# Substitutions in a minibinder against MraZ

The starting design was an 82-residue, three-helix minibinder against the transcriptional regulator MraZ from a Microthrixaceae bacterium.

Target sequence: MDFWEYNEHNIDDKGRLVLPASFRSAFESGGLLTYHGRYLALFEYARWEAHLRTMRDSGNFSPQELRYLKSFVTEFTPDGQHRVTVPTRLRDRAGIDREVALIGMGDHVAVYARDVWKAFEEELDSGGDLADRLAEAL

Starting binder: MSREELEELIDELAELLRRAKKKRVLTDEEKREVKEEAEEIVDGYDMSPEDKEALVAYVMYLLAPYVKRLREELRREGGGGQ

In silico complex, binder last:
């Protein structure tokens, strides 16, 4: 499945994220929760293997960096209410408390803490309205 | 990276988005093409992988149907209403 939508959600007090309805069929049999520094991602299994190959072939990641990122990969299976548990270890590293932004990236769903996402937008705006220039092009 | 280079990068991404806007509804393949072009553009600039990924994510966020509809509504309310 390709993921193209934006969603805002909250992680509940037990660390669970409700999957947006449009993303649910991709993960019925489970998926992978992965760590990418400022954000987490949801991948289908085959999509994660392809993504790793792209990262390796890009030259932007050392073998040690790839091994580090792979050490955080966590399998999940959504519960009967379409919720995915996000382990505390991953939430802490990505700066996720409660509010998240879900960005469809085609082959995965990027999960940012909303504060982190807003801070990136503010960095663009401090550079001379750069976020506005992009938005105005549409 | 210099301010001039950052502005040049943003101008390239803006032009990509203007070309995508000419189509009323993008197919999944066209959205994939936009993402790939955005990745190619940011890869030509000297910035961290995290910043490159965040910029591409921001392009895709702006293309999301919900965000496009929300921003169109804000333009109408803010002074350019239809």
């Amino acid at each position: 499945m390709d993921f193209w939508e934006y969603n805002e959600h909250n992680i509940d007090d037990k660390g669970r994220l409700v999957l947006p309805a449009s993303f649910r069929s991709a993960f019925e049999s489970g998926g992978l929760l992965t760590y990418h520094g400022r954000y987490l991602a949801l991948f289908e299994y085959a999509r994660w293997e392809a993504h790793l190959r792209t990262m390796r072939d890009s030259g932007n990641f050392s073998p040690q960096e790839l091994r580090y990122l792979k050490s955080f990969v966590t399998e999940f299976t959504p519960d009967g209410q379409h919720r995915v548990t996000v382990p505390t270890r991953l939430r802490d590293r990505a700066g996720i408390d409660r509010e998240v932004a879900l960005i469809g990236m085609g082959d995965h769903v990027a999960v940012y803490a909303r504060d982190v996402w807003k801070a990136f937008e503010e960095e663009l705006d401090s550079g001379g309205d750069l976020a506005d220039r992009l938005a105005e092009a549409l | 990276m210099s301010r001039e280079e950052l502005e040049e990068l943003i101008d390239e991404l803006a032009e990509l988005l203007r070309r995508a806007k000419k189509k009323r509804v993008l197919t999944d393949e066209e959205k994939r093409e936009v993402k790939e072009e955005a990745e190619e553009i940011v890869d030509g600039y000297d910035m961290s992988p995290e910043d490159k990924e965040a910029l591409v994510a921001y392009v895709m966020y702006l293309l999301a149907p919900y965000v496009k509809r929300l921003r169109e509504e804000l333009r109408r309310e803010g002074g350019g209403g239809q």

Binder helix 1 lay along the target's C-terminal stretch, against L130, L134 and L138. Helix 2 met target W4, M105 and D107, while helix 3 crossed target R38, W117, F120 and Y6.

All structures were predicted, and all changes in binding were computed from them rather than measured. Each candidate was built on the incumbent, the best design so far, and its substitutions were kept only if it improved on that design.

## A14G, P49L and L63M

Binder A14 grazed target R133, L134 and A137, P49 had no consistent partner, and L63 rested on target L138. Predicted binding was about the same. L49 reached target F61 while M63 drew back from L138, so gains and losses may have cancelled.

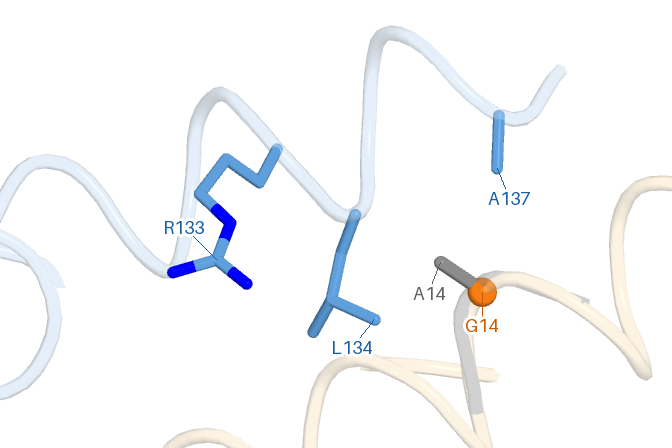
A14G beside target R133, L134 and A137, with the old side chain gray, the new one orange and target residues blue. Only one of the repeated predictions is pictured each time, with dashes for its possible hydrogen bonds; a bond that most other predictions lack is treated as absent in the text.

## L13I, Y58R and Y66T

Binder L13 brushed target L134, and Y66 met target E5 and Y6. Y58 nestled among target W117, L124, A131 and L134, hydrogen-bonding to E121. Computed binding went down. R58 formed a salt bridge with E121 but lost L124, A131 and L134, suggesting that a charge pair could not replace the ring's packing.

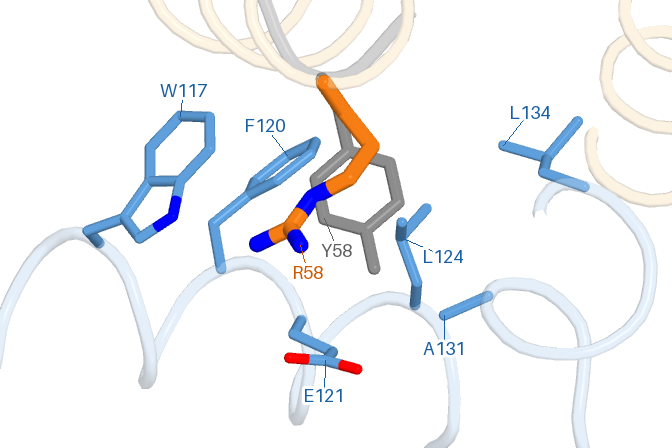
Y58R among target W117, E121, L124 and L134.

## R18V, E53V and A64R

Binder R18 touched target A137, E53 hydrogen-bonded to target Y39, and A64 sat against target E5 and Y6. The modelled interaction got far weaker. No reliable placement emerged, so crowding by the long R64 is only a guess.

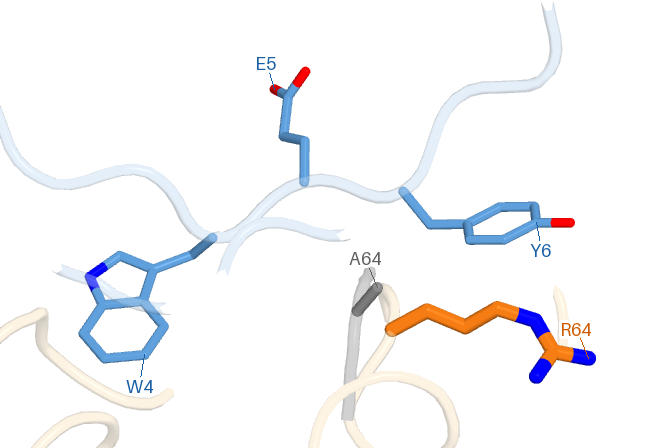
A64R near target W4, E5 and Y6.

## L13R and A14Y

Both binder residues lightly touched target L134, and A14 also skimmed R133 and A137. Predicted binding was much weaker. The complex was too uncertain for contacts to explain why.

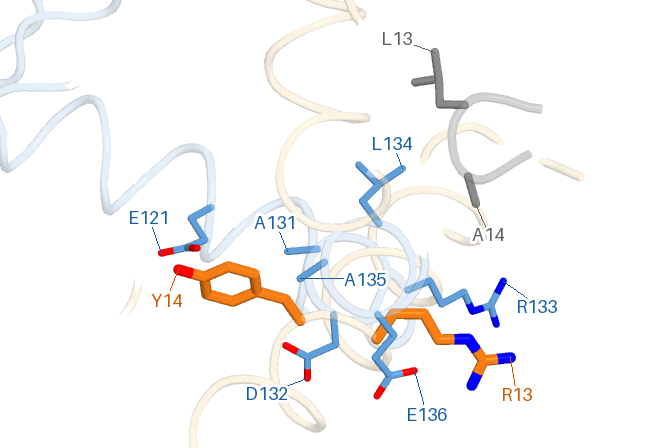
A14Y and L13R laid onto the earlier design's pose, near target R133 and L134.

## L6W, D28Y and D51E

Binder L6 leaned on target L130, D28 hydrogen-bonded to target W4 near the like-charged D2, and D51 paired with target R38. Computed binding fell. W6 and Y28 still met L130 and W4, but the hydrogen bond and salt bridge disappeared, either of which may have contributed.

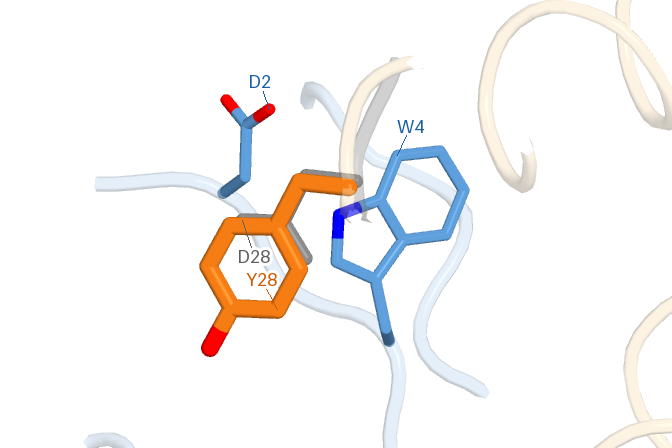
D28Y beside target D2 and W4.

## L17V, D28E and M60F

Binder L17 spanned target L134 and L138, D28 bonded to target W4, and M60 lay against target W4 and M105. This candidate's modelled interaction was far weaker. F60 kept both partners, but the shorter V17 lost L134 and E28 lost W4. A new salt bridge from E28 to target R47 apparently could not compensate.

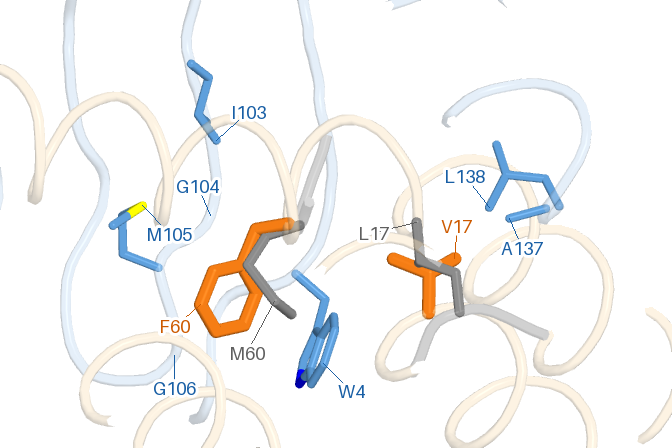
M60F and L17V with target W4, M105 and L138.

## L6H and K35R

Binder L6 contacted target L130, while K35 bonded to the backbone of target M105 and paired with D107. Computed binding dropped sharply. R35 preserved the lysine's contacts, whereas H6 left L130 and took over binder R3's hydrogen bond to target G127. Lost hydrophobic packing was a plausible cause.

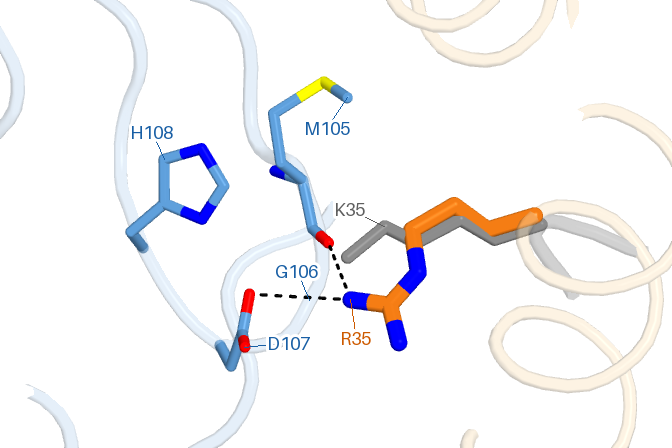
K35R beside target M105 and D107.

## I10M, L17I and D51M

Binder I10 lay against target L130, R133 and L134, L17 against target L134 and L138, and D51 paired with target R38. Predicted binding was far weaker. I17 added target A137, but M10 lost R133, and M51 traded its salt bridge for target F120 and E123. The reshaped helix 1 side chains may have fitted less well.

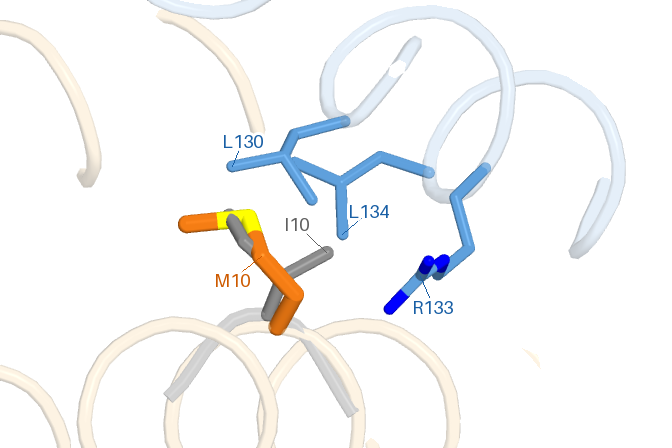
I10M among target L130, R133 and L134.

## D51W and Y58K

Binder D51 paired with target R38, and Y58 filled the space between target W117 and L134. The modelled interaction weakened greatly. W51 moved to target F120, E123 and L124. Like arginine earlier, K58 paired with target E121 but shed hydrophobic contacts, again suggesting that the ring mattered.

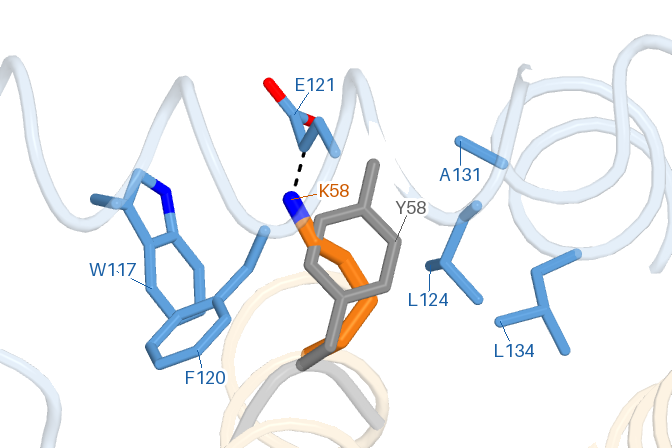
Y58K among target W117, E121, L124 and L134.

## P49Q and A54F

Binder P49 lacked a regular partner, and A54 touched only target F120. Computed binding went up, and this candidate became the incumbent. Q49 reached target F61, while F54 met target W117, F120 and E121. Added aromatic packing probably outweighed the loss of binder D51's salt bridge, although neither substitution was tested alone.

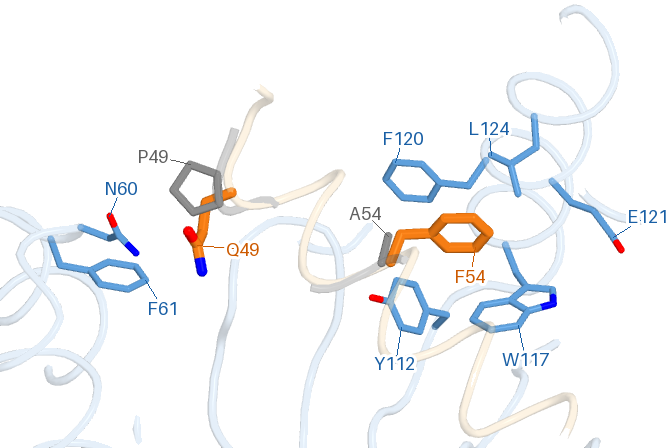
A54F and P49Q with target F61, W117, F120 and E121.

## E7K, D28I and R75A

In the new incumbent, E7 grazed target L130 and R133, D28 bonded to target W4, and R75 brushed target L138. Predicted binding was much weaker. The I28 side chain could not hydrogen-bond, and binder K35 lost its salt bridge to target D107. These polar losses may explain the decline.

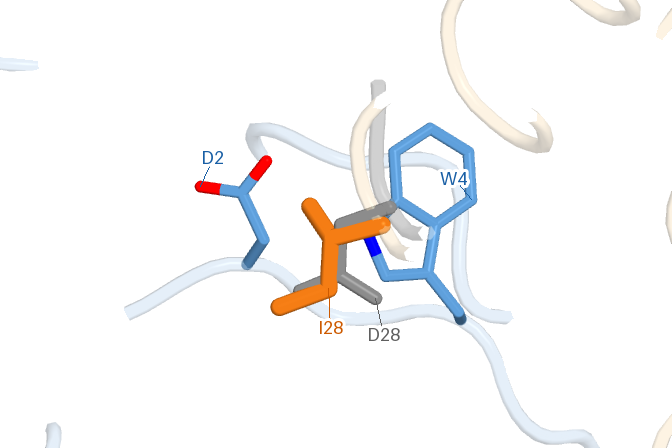
D28I beside target D2 and W4.

## R18N, D43F and F54Y

Binder R18 rested on target A137, D43 skimmed target N60, and F54 met target W117, F120 and E121. Computed binding went down. Y54 kept both aromatic partners and bonded to the E121 backbone. N18 drew away from A137 and binder K21 lost its bond to target L138, so the cost may have arisen in helix 1.

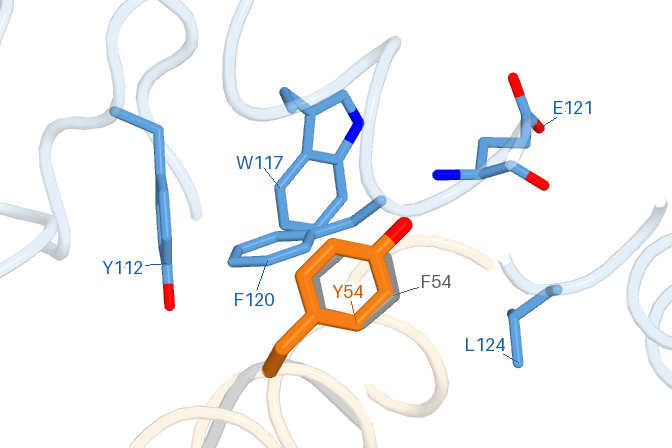
F54Y among target W117, F120 and E121.

## L17I, E50F and A57Y

Binder L17 touched target L134 and L138, E50 paired with target R38, and A57 tucked against target M105 and W117. The modelled interaction became far weaker. Y57 gained hydrogen bonds to target Y39 and H108, while F50 forfeited the salt bridge. That loss, crowding at 57 or the branched I17 could have outweighed the added contacts.

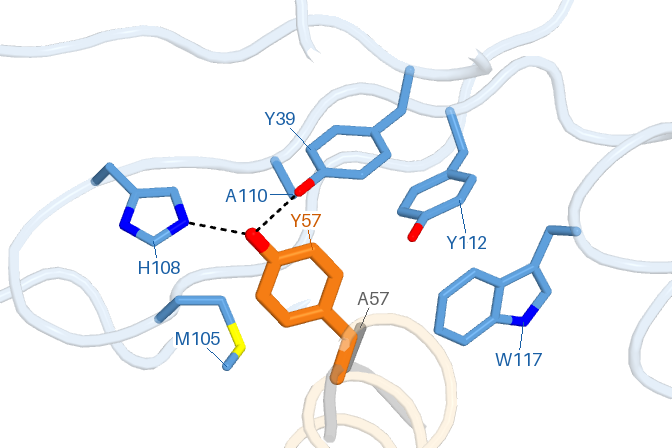
A57Y among target Y39, M105, H108 and W117.

## K35F and R75Y

Binder K35 engaged target M105 and D107, while R75 only just reached target L138. Computed binding fell steeply. F35 lay against target W4 and M105, but made neither the lysine's backbone hydrogen bond nor its salt bridge, a likely cost. Y75 found no lasting partner.

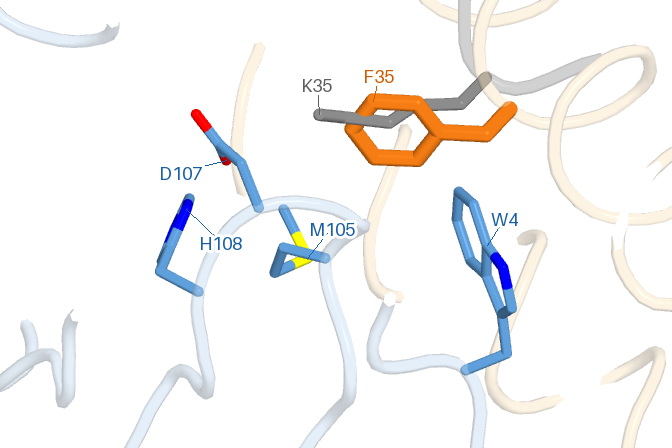
K35F near target W4, M105 and D107.

## L62V and A64V

Binder L62 sat against target L134 and A135, and A64 against target E5 and Y6. Predicted binding came out far weaker. V62 exchanged L134 for target L138, and V64 shifted to target W4. Valine, branched close to the backbone, may have suited neither these spaces nor the helix.

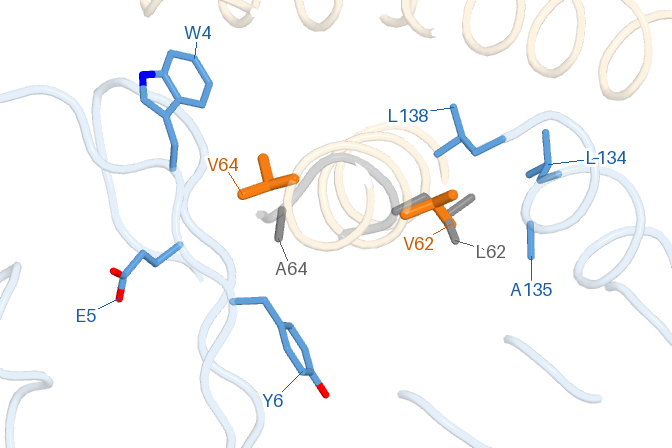
L62V and A64V with target W4, E5, Y6, L134 and L138.

## I10V and E53D

Binder I10 contacted target L130, R133 and L134, and E53 bonded to target Y39. The modelled interaction was essentially unchanged, and the incumbent stayed. Both shorter side chains kept their partners, which probably explains the tolerance.

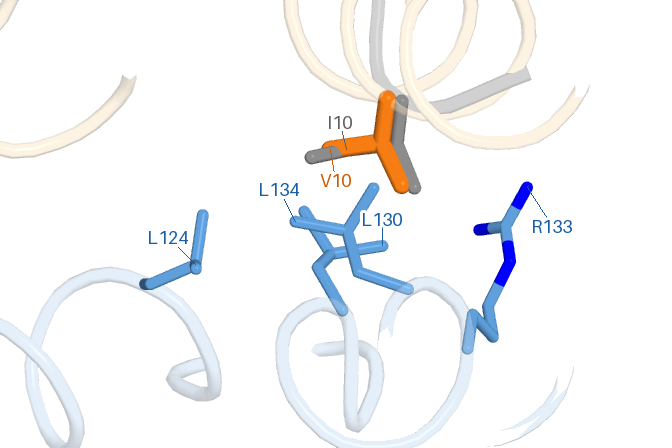
I10V among target L130, R133 and L134.

## R24G, E53D and P65N

Binder R24, in a loop, had no persistent target contact. E53 bonded to target Y39, and P65 touched target E5. Predicted binding was stronger, making this candidate the incumbent. D53 held Y39, N65 brushed target Y6, and binder V56 and Y66 gained target M105 and L138, respectively. E53D had just appeared in a neutral candidate, so a freer loop or removing proline from helix 3 seems the likelier cause.

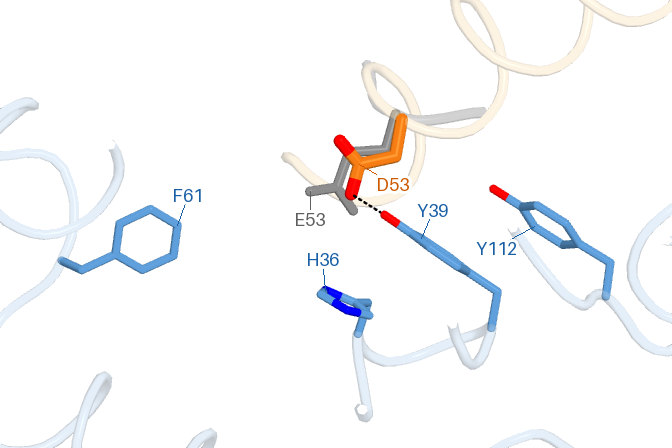
E53D near target H36, Y39 and Y112.

## A14V and D28S

Binder A14 grazed target R133, L134 and A137, while D28 bonded to target W4 near D2. Computed binding held about level, and neither substitution was kept. V14 settled against R133 and L134, and S28 hydrogen-bonded to both D2 and W4. The contacts do not explain why this brought no gain.

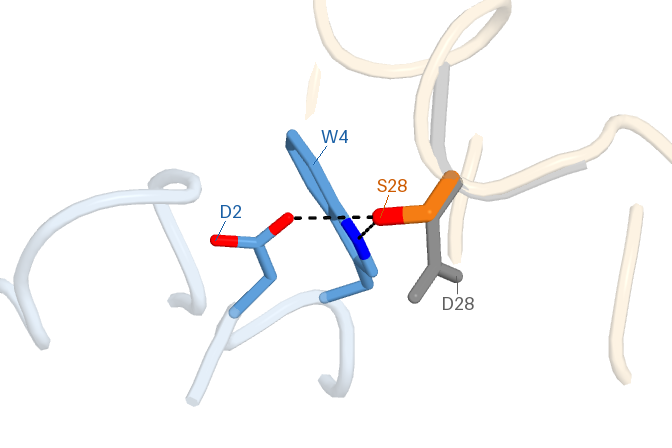
D28S beside target D2 and W4.

## E7D, L17K and L62P

Binder E7 skimmed target L130 and R133, while L17 and L62 flanked target L134. The modelled interaction got much weaker. The binder shifted, and none of the new residues held a target contact. A charge on the hydrophobic face and a proline within helix 3 were both plausible causes.

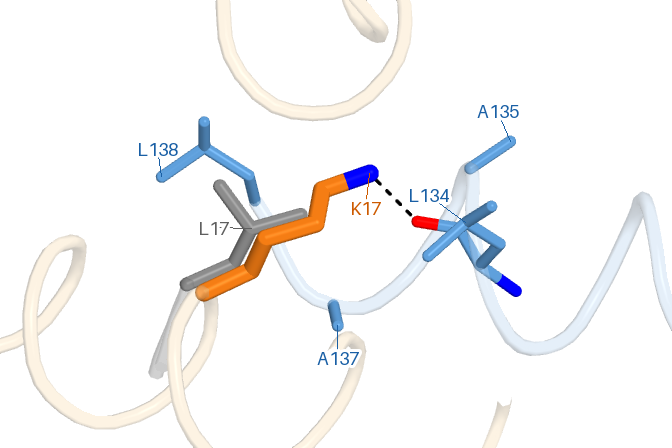
L17K near target L134, A137 and L138.

## The final design

The best design carried R24G, P49Q, E53D, A54F and P65N, and its predicted binding was far stronger than the starting design's.

Final binder: MSREELEELIDELAELLRRAKKKGVLTDEEKREVKEEAEEIVDGYDMSQEDKDFLVAYVMYLLANYVKRLREELRREGGGGQ

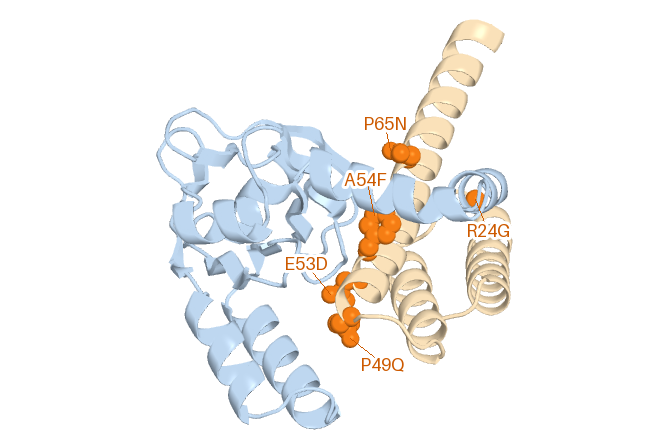
The final complex, with the target pale blue, the binder pale orange and side chains that differ from the start as orange spheres.

## What this target wants from a binder

Because substitutions came in groups, preferences at single positions remain inferences. The predictions favored aromatic rings at binder positions 54 and 58, against the target helix bearing W117, F120 and E121. They also favored aliphatic side chains along target L130, L134 and L138: leucine at binder 6, 17 and 62, and isoleucine or valine at 10.

Around this core, they favored lysine at binder 35 for target M105 and D107, a small hydrogen-bonding residue at 28 for target W4, and an acidic residue at 53 for target Y39.

The changes to avoid, each seen only with weaker predicted binding, were enlarging the alanines at binder 57 and 64, placing positive charge at 17 or 58, making 28 or 35 hydrophobic, and putting valine or proline at 62.